Designing a minibinder against an ArsR family regulator

How does a small protein cover a surface where oily side chains lie among charged ones? Burying hydrocarbon is favourable, but taking water away from a charged group is costly unless it finds a new partner. That is the problem posed by a largely helical site on our target, an ArsR family transcriptional regulator from Bacillota.

The target sequence: MDIRELADVFKVLGDPTRLQILTLLNVRDCCVCELVPLFGISQPAVSKHLARLRTVRLVTETRRGQWVFYSINRERLKEVVAAIDPLPGLSGPLKELANRGPAPMCSAEPATGTPAAGTPTAVIKGEVR

The starting binder, 63 residues in three helices: QFSFYELFKESFKLAGAYNGKASLEDFEELFEKALSSGPESVDEYFKKILEKAKPILESFINN

Predicted structure:
Amino acid sequence: MDIRELADVFKVLGDPTRLQILTLLNVRDCCVCELVPLFGISQPAVSKHLARLRTVRLVTETRRGQWVFYSINRERLKEVVAAIDPLPGLSGPLKELANRGPAPMCSAEPATGTPAAGTPTAVIKGEVR
Amino acid sequence: QFSFYELFKESFKLAGAYNGKASLEDFEELFEKALSSGPESVDEYFKKILEKAKPILESFINN
Repeated sequence: MDIRELADVFKVLGDPTRLQILTLLNVRDCCVCELVPLFGISQPAVSKHLARLRTVRLVTETRRGQWVFYSINRERLKEVVAAIDPLPGLSGPLKELANRGPAPMCSAEPATGTPAAGTPTAVIKGEVR
Repeated sequence: QFSFYELFKESFKLAGAYNGKASLEDFEELFEKALSSGPESVDEYFKKILEKAKPILESFINN
């Protein structure tokens, strides 16, 4: 699992309602009609949450007759946990940037050490001759 | 194009969403403080956030 994919999963998980949906699906599979009364939000809102969870494969959809059931995807969750245990940190890339030094064309002098507060640049403020 | 920055941000929001304590401003402040302390400090804060996020994820695996 690459870092971009992992960030997308965490973005979907970063919602209290979607976490609560997963908590309920951890108990048993549910259809949308069962979830709606438990959250006090509209059915389109529940369906949107489920679609986001499905997009990152945190839930799976199974058709049972005319009904569509959602199940928590525990294998995907195991992949996510495994991806964060050996996750390389940012210190390596940041040290690489620091060792290169600042780009000369981007260096600005700390030119004016004093805040020239109230310097009326009459030239700027419509000074006309 | 900072995939680790995005993961850091989303991990912070996940931990906050579970505990009801998260804002983008809080994350930005934490990240700037960590960055000003050096790259190892960024890793330290990142690991602390992951330590809070990991048990949330594991709760969906183990039952």

All structures and binding effects here are computed predictions, and none is an experimental finding. Each round makes changes to the working design, meaning the best binder so far, and is judged against it.

Round 1. Would you expect Phe2→Tyr, Glu10→Asn and Leu14→Phe to destabilise the complex? Prediction: no, it is likely stabilised. All three sit in the binder's first helix. Where Phe2 has no lasting contact, Tyr2 touches target Val128 and hydrogen-bonds to its backbone. Asn10 stays against target Phe10 and Lys11, adding a hydrogen bond to the backbone of target Ala7. Phe14 keeps target Phe10, Leu13 and Leu19 but leaves Gly14. New hydrogen-bond donors or a broader nonpolar face could each help, and all three changes carry forward.

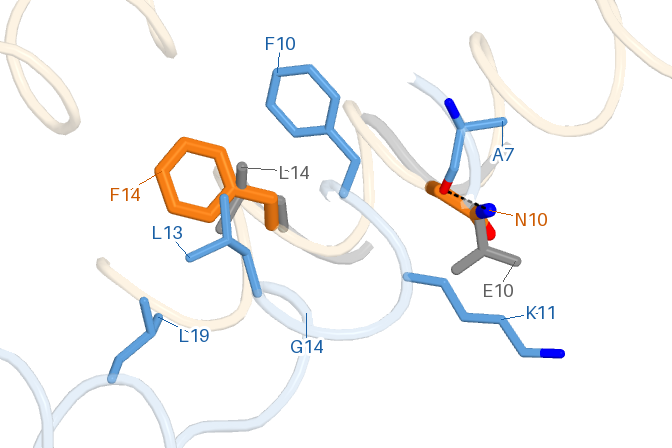
Leu14→Phe and Glu10→Asn near target Ala7, Phe10, Lys11, Leu13 and Leu19, with old side chains gray, new ones orange and target residues blue. Here and below, any dashes link polar atoms that lie close in one sampled model; the description keeps to bonds found in a majority of the models.

Round 2. Do Asn10→Glu and Phe46→Tyr compromise binding? Prediction: yes, modelled binding is compromised. Glutamate still touches target Phe10 and Lys11, but lacks the amide's donor group, and the bond to target Ala7 disappears. In the third helix, binder residue 46 trades target Leu87 for Leu90. The missing bond is a plausible cause, though the tyrosine may contribute. We keep neither change.

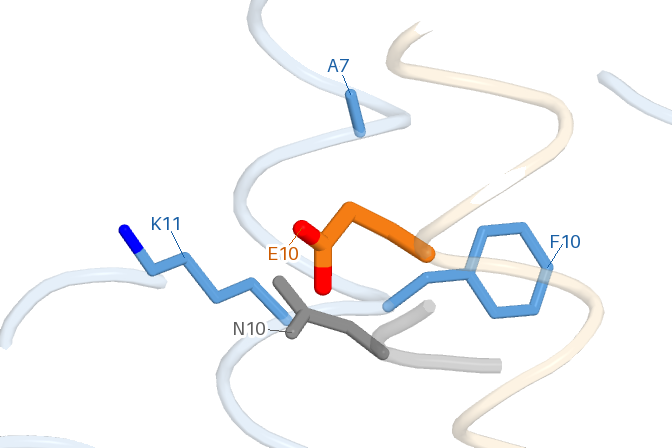
Asn10→Glu beside target Ala7, Phe10 and Lys11.

Round 3. With Glu28→Trp and Phe60→His, does binding match, exceed or fall short of the working design's? Prediction: it falls far short. Binder Glu28, in the second helix, has no regular target partner, whereas Phe60, ending the third, nestles against target Leu22, Thr23, Asn26 and Ile72. The variant cannot be placed reliably on the target. A smaller, more polar ring probably suits that patch poorly, but we cannot rule out the tryptophan.

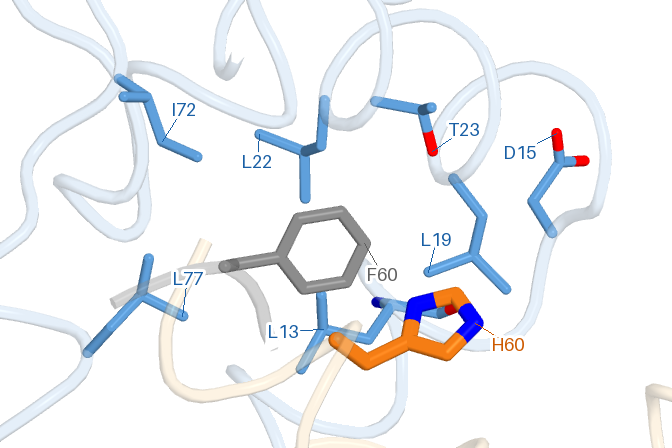
Phe60→His, overlaid on the earlier pose, among target Leu19, Leu22, Thr23, Ile72 and Leu77.

Round 4. In brief, what is the expected effect of Ser11→Asp, Glu28→Leu and Asp43→Asn? Prediction: they are expected to diminish binding greatly. Beforehand, binder Ser11 lies against target Phe10, Asp43 hydrogen-bonds to the backbone of target Leu90 and Ser91, and Glu28 holds no contact. Afterwards, no dependable arrangement emerges. Pressing a carboxylate against a nonpolar ring could be costly, although this round alone cannot separate the three changes.

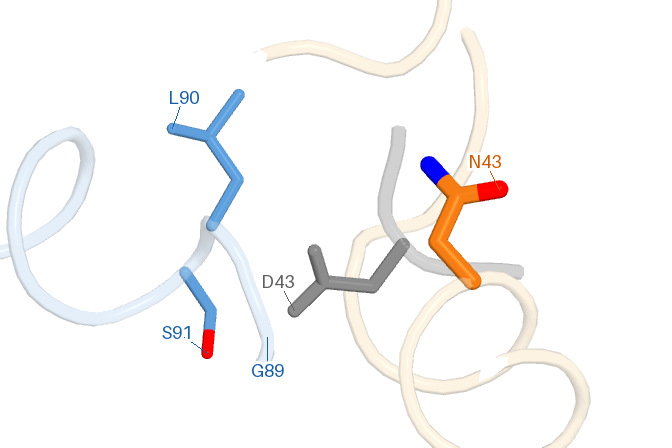
Asp43→Asn, overlaid on the earlier pose, beside target Gly89, Leu90 and Ser91.

Round 5. In your view, are Phe14→Asn and Ile61→Met a gain or a loss? Prediction: seemingly a large loss. Binder Phe14 covers target Phe10, Leu13 and Leu19, while Ile61 meets target Leu77 and Lys78. The variant's position is too uncertain to give new contacts. A small amide is probably poor cover for an oily patch, and the more flexible methionine may add its own cost.

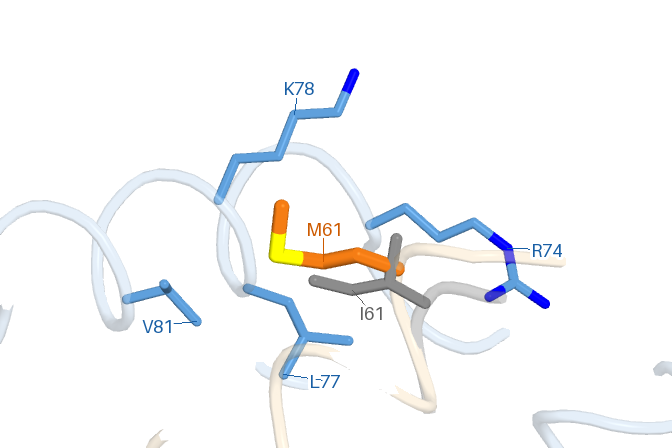
Ile61→Met near target Arg74, Leu77, Lys78 and Val81.

Round 6. Would you expect Ala53→Phe to destabilise the complex? Prediction: yes, it is likely destabilised. This third-helix alanine only grazes target Phe10, and the new ring makes fuller contact. However, the binder shifts, and its Asp43 loses a hydrogen bond to the backbone of target Leu90. The added bulk seems to gain a local contact at the expense of the overall fit, so alanine stays.

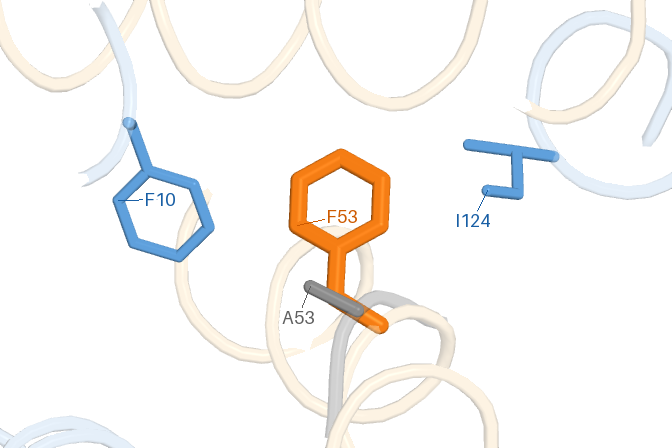
Ala53→Phe near target Phe10 and Ile124, with the old binder overlaid on the new pose.

Round 7. Do Phe14→Thr and Ile61→Val compromise binding? Prediction: yes, severely. Both changes shrink side chains that touch the target, the first at its Phe10 patch and the second at its Leu77 and Lys78, and no trustworthy placement remains. Lost nonpolar coverage is a reasonable inference. As in round 5, though, these positions change together, so we cannot apportion the loss.

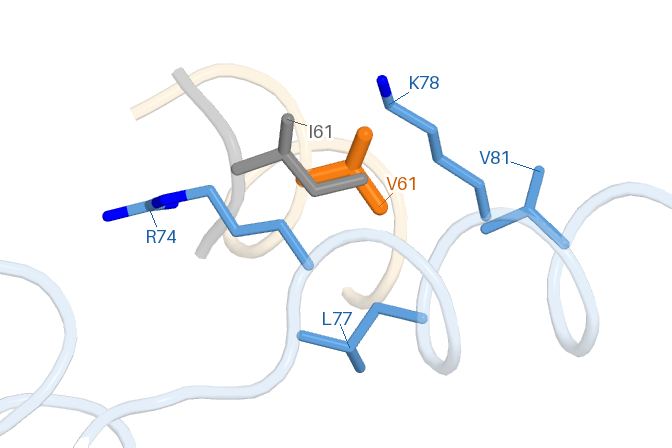
Ile61→Val near target Arg74, Leu77, Lys78 and Val81.

Round 8. With Leu7→Val and Ser36→Ala, does binding match, exceed or fall short of the working design's? Prediction: it exceeds it. The shorter Val7 keeps target Ile3, Leu6 and Ala7 while releasing Phe10, and binder Leu57 gains target Val80. Binder residue 36 has no persistent target contact in either form. Valine may let the helices settle more comfortably, or alanine may steady the second helix. Both changes enter the working design.

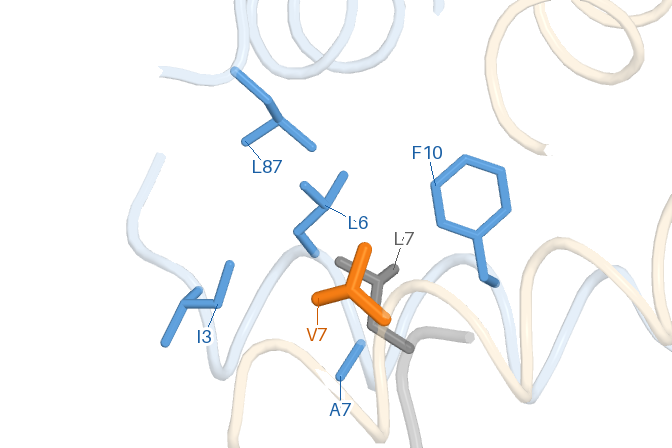
Leu7→Val among target Ile3, Leu6, Ala7, Phe10 and Leu87.

Round 9. What effect should we expect from Glu6→Arg and Leu50→Ile? Prediction: they are expected to enhance binding. Glu6 merely brushes target Ala7, whereas Arg6 rests on it and forms a salt bridge with target Asp8, despite the like charge of target Lys11 nearby. Ile50 retains leucine's partners, target Ile84 and Leu87. The binder's second helix also engages, with Phe31 and Glu32 reaching target Lys125 and Leu35 reaching target Thr121. The charge reversal is an attractive explanation, but it is not isolated. We keep both changes.

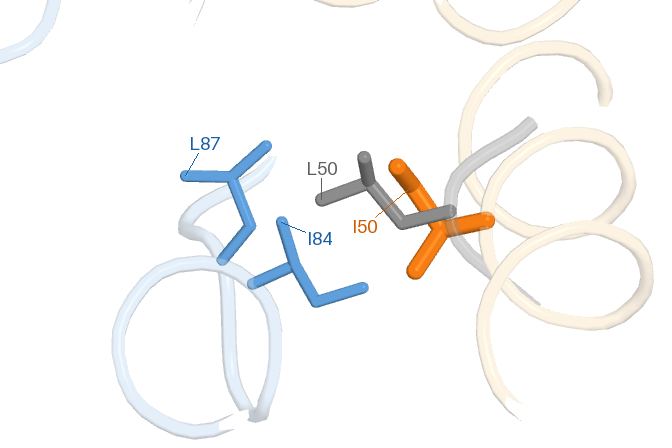
Leu50→Ile beside target Ile84 and Leu87.

Round 10. Would you call Asp43→Asn alone a gain or a loss? Prediction: seemingly neither. Aspartate hydrogen-bonds to target Leu90 and Ser91, while asparagine only skims target Leu90 and Leu94, and the binder shifts. The contacts do not explain why losing those bonds costs so little. The result does suggest that round 4's loss involves its other changes. Asp43 stays.

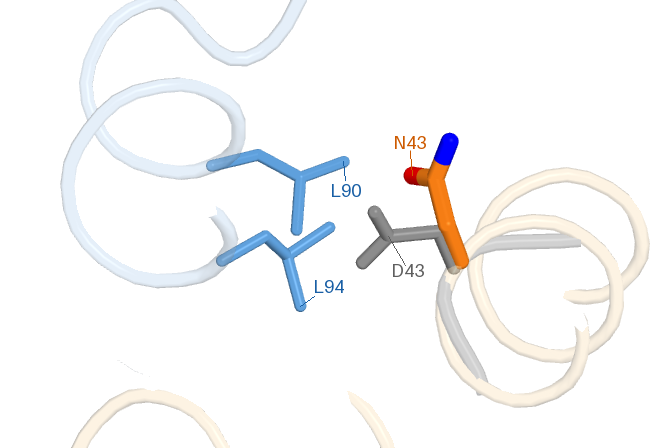
Asp43→Asn near target Leu90 and Leu94, with the old binder overlaid on the new pose.

Round 11. Would you expect Phe14→Trp to destabilise the complex? Prediction: yes, it is likely destabilised, and greatly. Tryptophan touches the same target residues, Phe10, Leu13 and Leu19. Elsewhere some nonpolar contacts appear, but binder Tyr2 and Tyr5 lose target Lys125. Perhaps the larger ring disturbs how the first helix sits, since its immediate partners give no explanation. Phenylalanine stays.

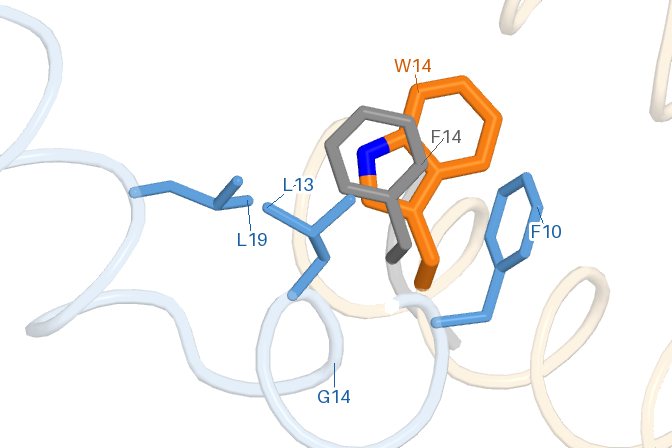
Phe14→Trp among target Phe10, Leu13, Gly14 and Leu19.

Round 12. Do Phe8→Glu and Leu57→Gln compromise binding? Prediction: yes, computed binding suffers badly. Binder Phe8 lies on target Leu87, and Leu57 spans target Phe10, Val80 and Val81. With the replacements, no convincing bound structure is found. All those partners are nonpolar and offer little to a carboxylate or amide stripped of water, so either change could be responsible.

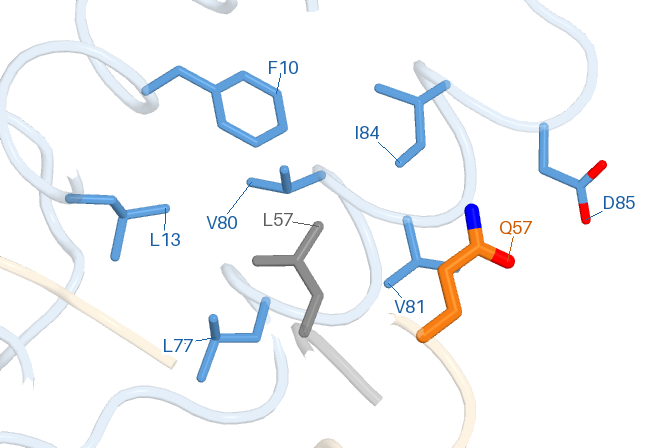
Leu57→Gln, overlaid on the earlier pose, among target Phe10, Val80, Val81 and Ile84.

Round 13. With Tyr18→Ser, Glu40→Asp and Glu58→Tyr, does binding match, exceed or fall short of the working design's? Prediction: it falls short by a wide margin. Asp40 preserves the salt bridge to target Lys95, and Tyr58 keeps target Val81 while adding a hydrogen bond to target Asp85. But Ser18 hardly reaches target Leu19, which Tyr18 covers, and the binder moves. The lost ring may matter most, though it is not tested alone.

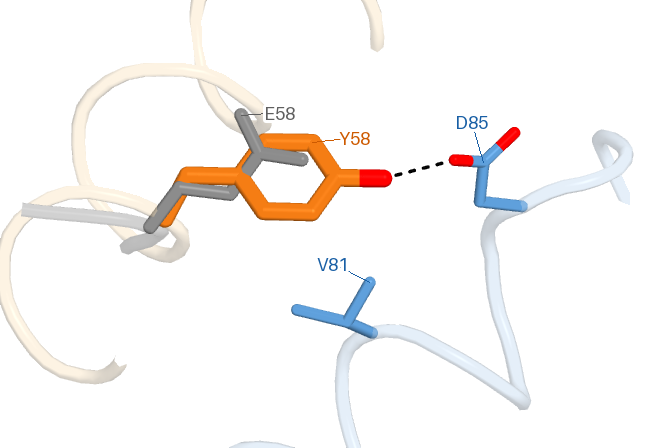
Glu58→Tyr beside target Val81 and Asp85.

Round 14. Briefly, what should Phe8→Leu and Glu40→Leu do to binding? Prediction: they are expected to diminish it sharply. Leu8 gives up target Leu87 for a glancing contact with target Leu90, and Leu40 cannot form the salt bridge to target Lys95. Binder Tyr2 and Phe31 also lose target Lys125. Shorter reach, lost charge pairing or both may account for the result.

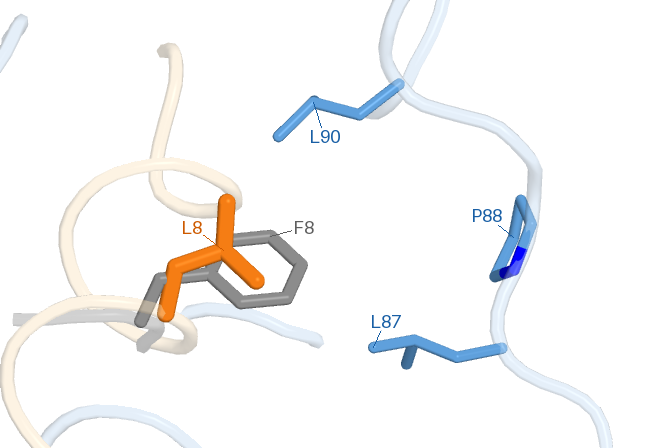
Phe8→Leu near target Leu87, Pro88 and Leu90.

Round 15. Is Phe4→Leu a gain or a loss, in your view? Prediction: seemingly a gain. Near the start of the first helix, leucine keeps target Ile3, Pro88 and Leu90 and lets go of Leu87. A smaller nonpolar side chain may fit more easily against this target loop, although the contacts alone do not explain the improvement. Leu4 joins the working design.

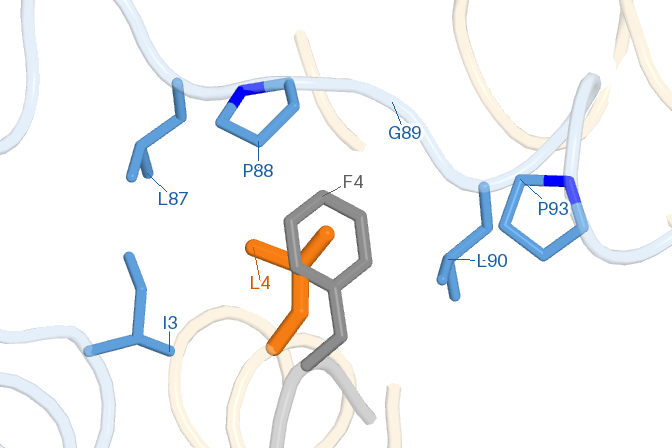
Phe4→Leu among target Ile3, Leu87, Pro88 and Leu90.

Round 16. Would you expect Glu32→Lys and Phe46→Tyr to destabilise the complex? Prediction: yes, it is likely less stable. Reversing the charge at binder position 32 removes its salt bridge to target Lys125, and binder Tyr2 and Tyr5 lose that lysine too. Either ring at position 46 touches target Leu90. Charge is a plausible cause, but Tyr46 also features in round 2's loss, so it remains suspect.

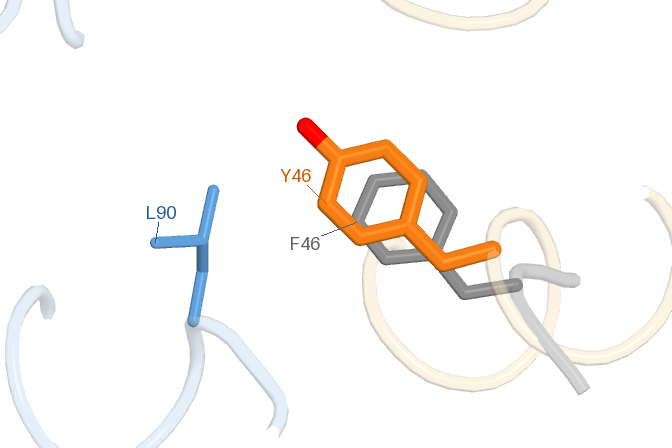
Phe46→Tyr beside target Leu90.

Round 17. Does Lys47→Arg compromise binding? Prediction: no, modelled binding is about the same. Neither side chain at this third-helix position makes a sustained target contact, and the positive charge is conserved, so the interface presumably feels little difference. The working design keeps lysine.

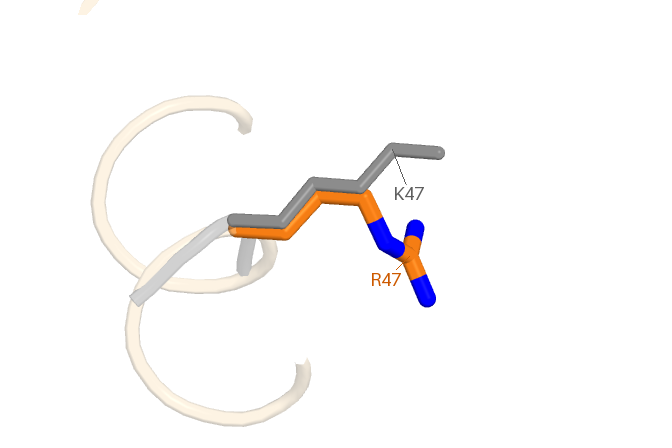
Lys47→Arg, with no target residue close enough to draw.

Round 18. With Leu4→Ile and Phe14→Leu, does binding match, exceed or fall short of the working design's? Prediction: it falls far short. Ile4 keeps target Ile3 and Leu90 but loses Pro88, while Leu14 keeps target Phe10 and Leu13 but loses Leu19. Although a few contacts form elsewhere, binder Asn10 loses its hydrogen bond to target Ala7. Different branching and the missing ring may together unseat the first helix. Neither change is kept.

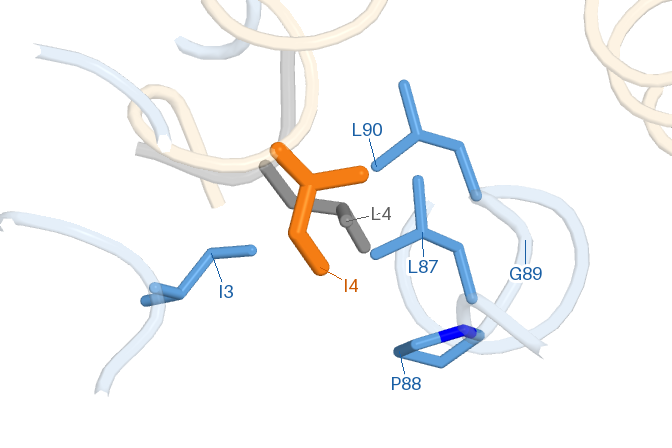
Leu4→Ile near target Ile3, Leu87, Pro88 and Leu90.

The best design overall is the one from round 15, with a confidently modelled interface and far better predicted binding than the start. It carries Phe2→Tyr, Phe4→Leu, Glu6→Arg, Leu7→Val, Glu10→Asn, Leu14→Phe, Ser36→Ala and Leu50→Ile.

Its sequence: QYSLYRVFKNSFKFAGAYNGKASLEDFEELFEKALASGPESVDEYFKKIIEKAKPILESFINN

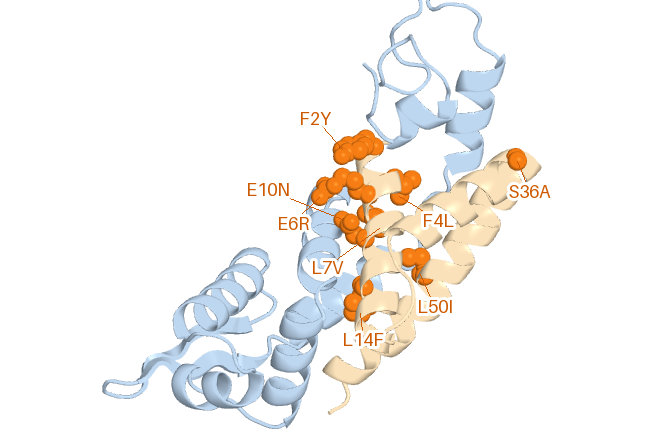
The whole final complex, with the target pale blue, the binder pale orange and side chains that differ from the start as orange spheres.

So what does this target want? The predictions favour a nonpolar face of carefully matched size on the binder's first and third helices. Phe14 covers target Phe10, Leu13 and Leu19, and Leu4 meets target Ile3, Pro88 and Leu90. Single changes support both choices over a larger side chain. Grouped changes suggest keeping aromatic rings at binder positions 8, 18, 46 and 60, and aliphatic side chains at 7, 50, 57 and 61.

Around that face, again from grouped changes, the predictions favour complementary polar groups: Asn10 for the backbone of target Ala7, Arg6 for target Asp8, and acids at binder positions 32 and 40 for target Lys125 and Lys95. They disfavour extra bulk in the form of binder Trp14 or Phe53, and they turn sharply against variants that put polar side chains on the target's oily patches.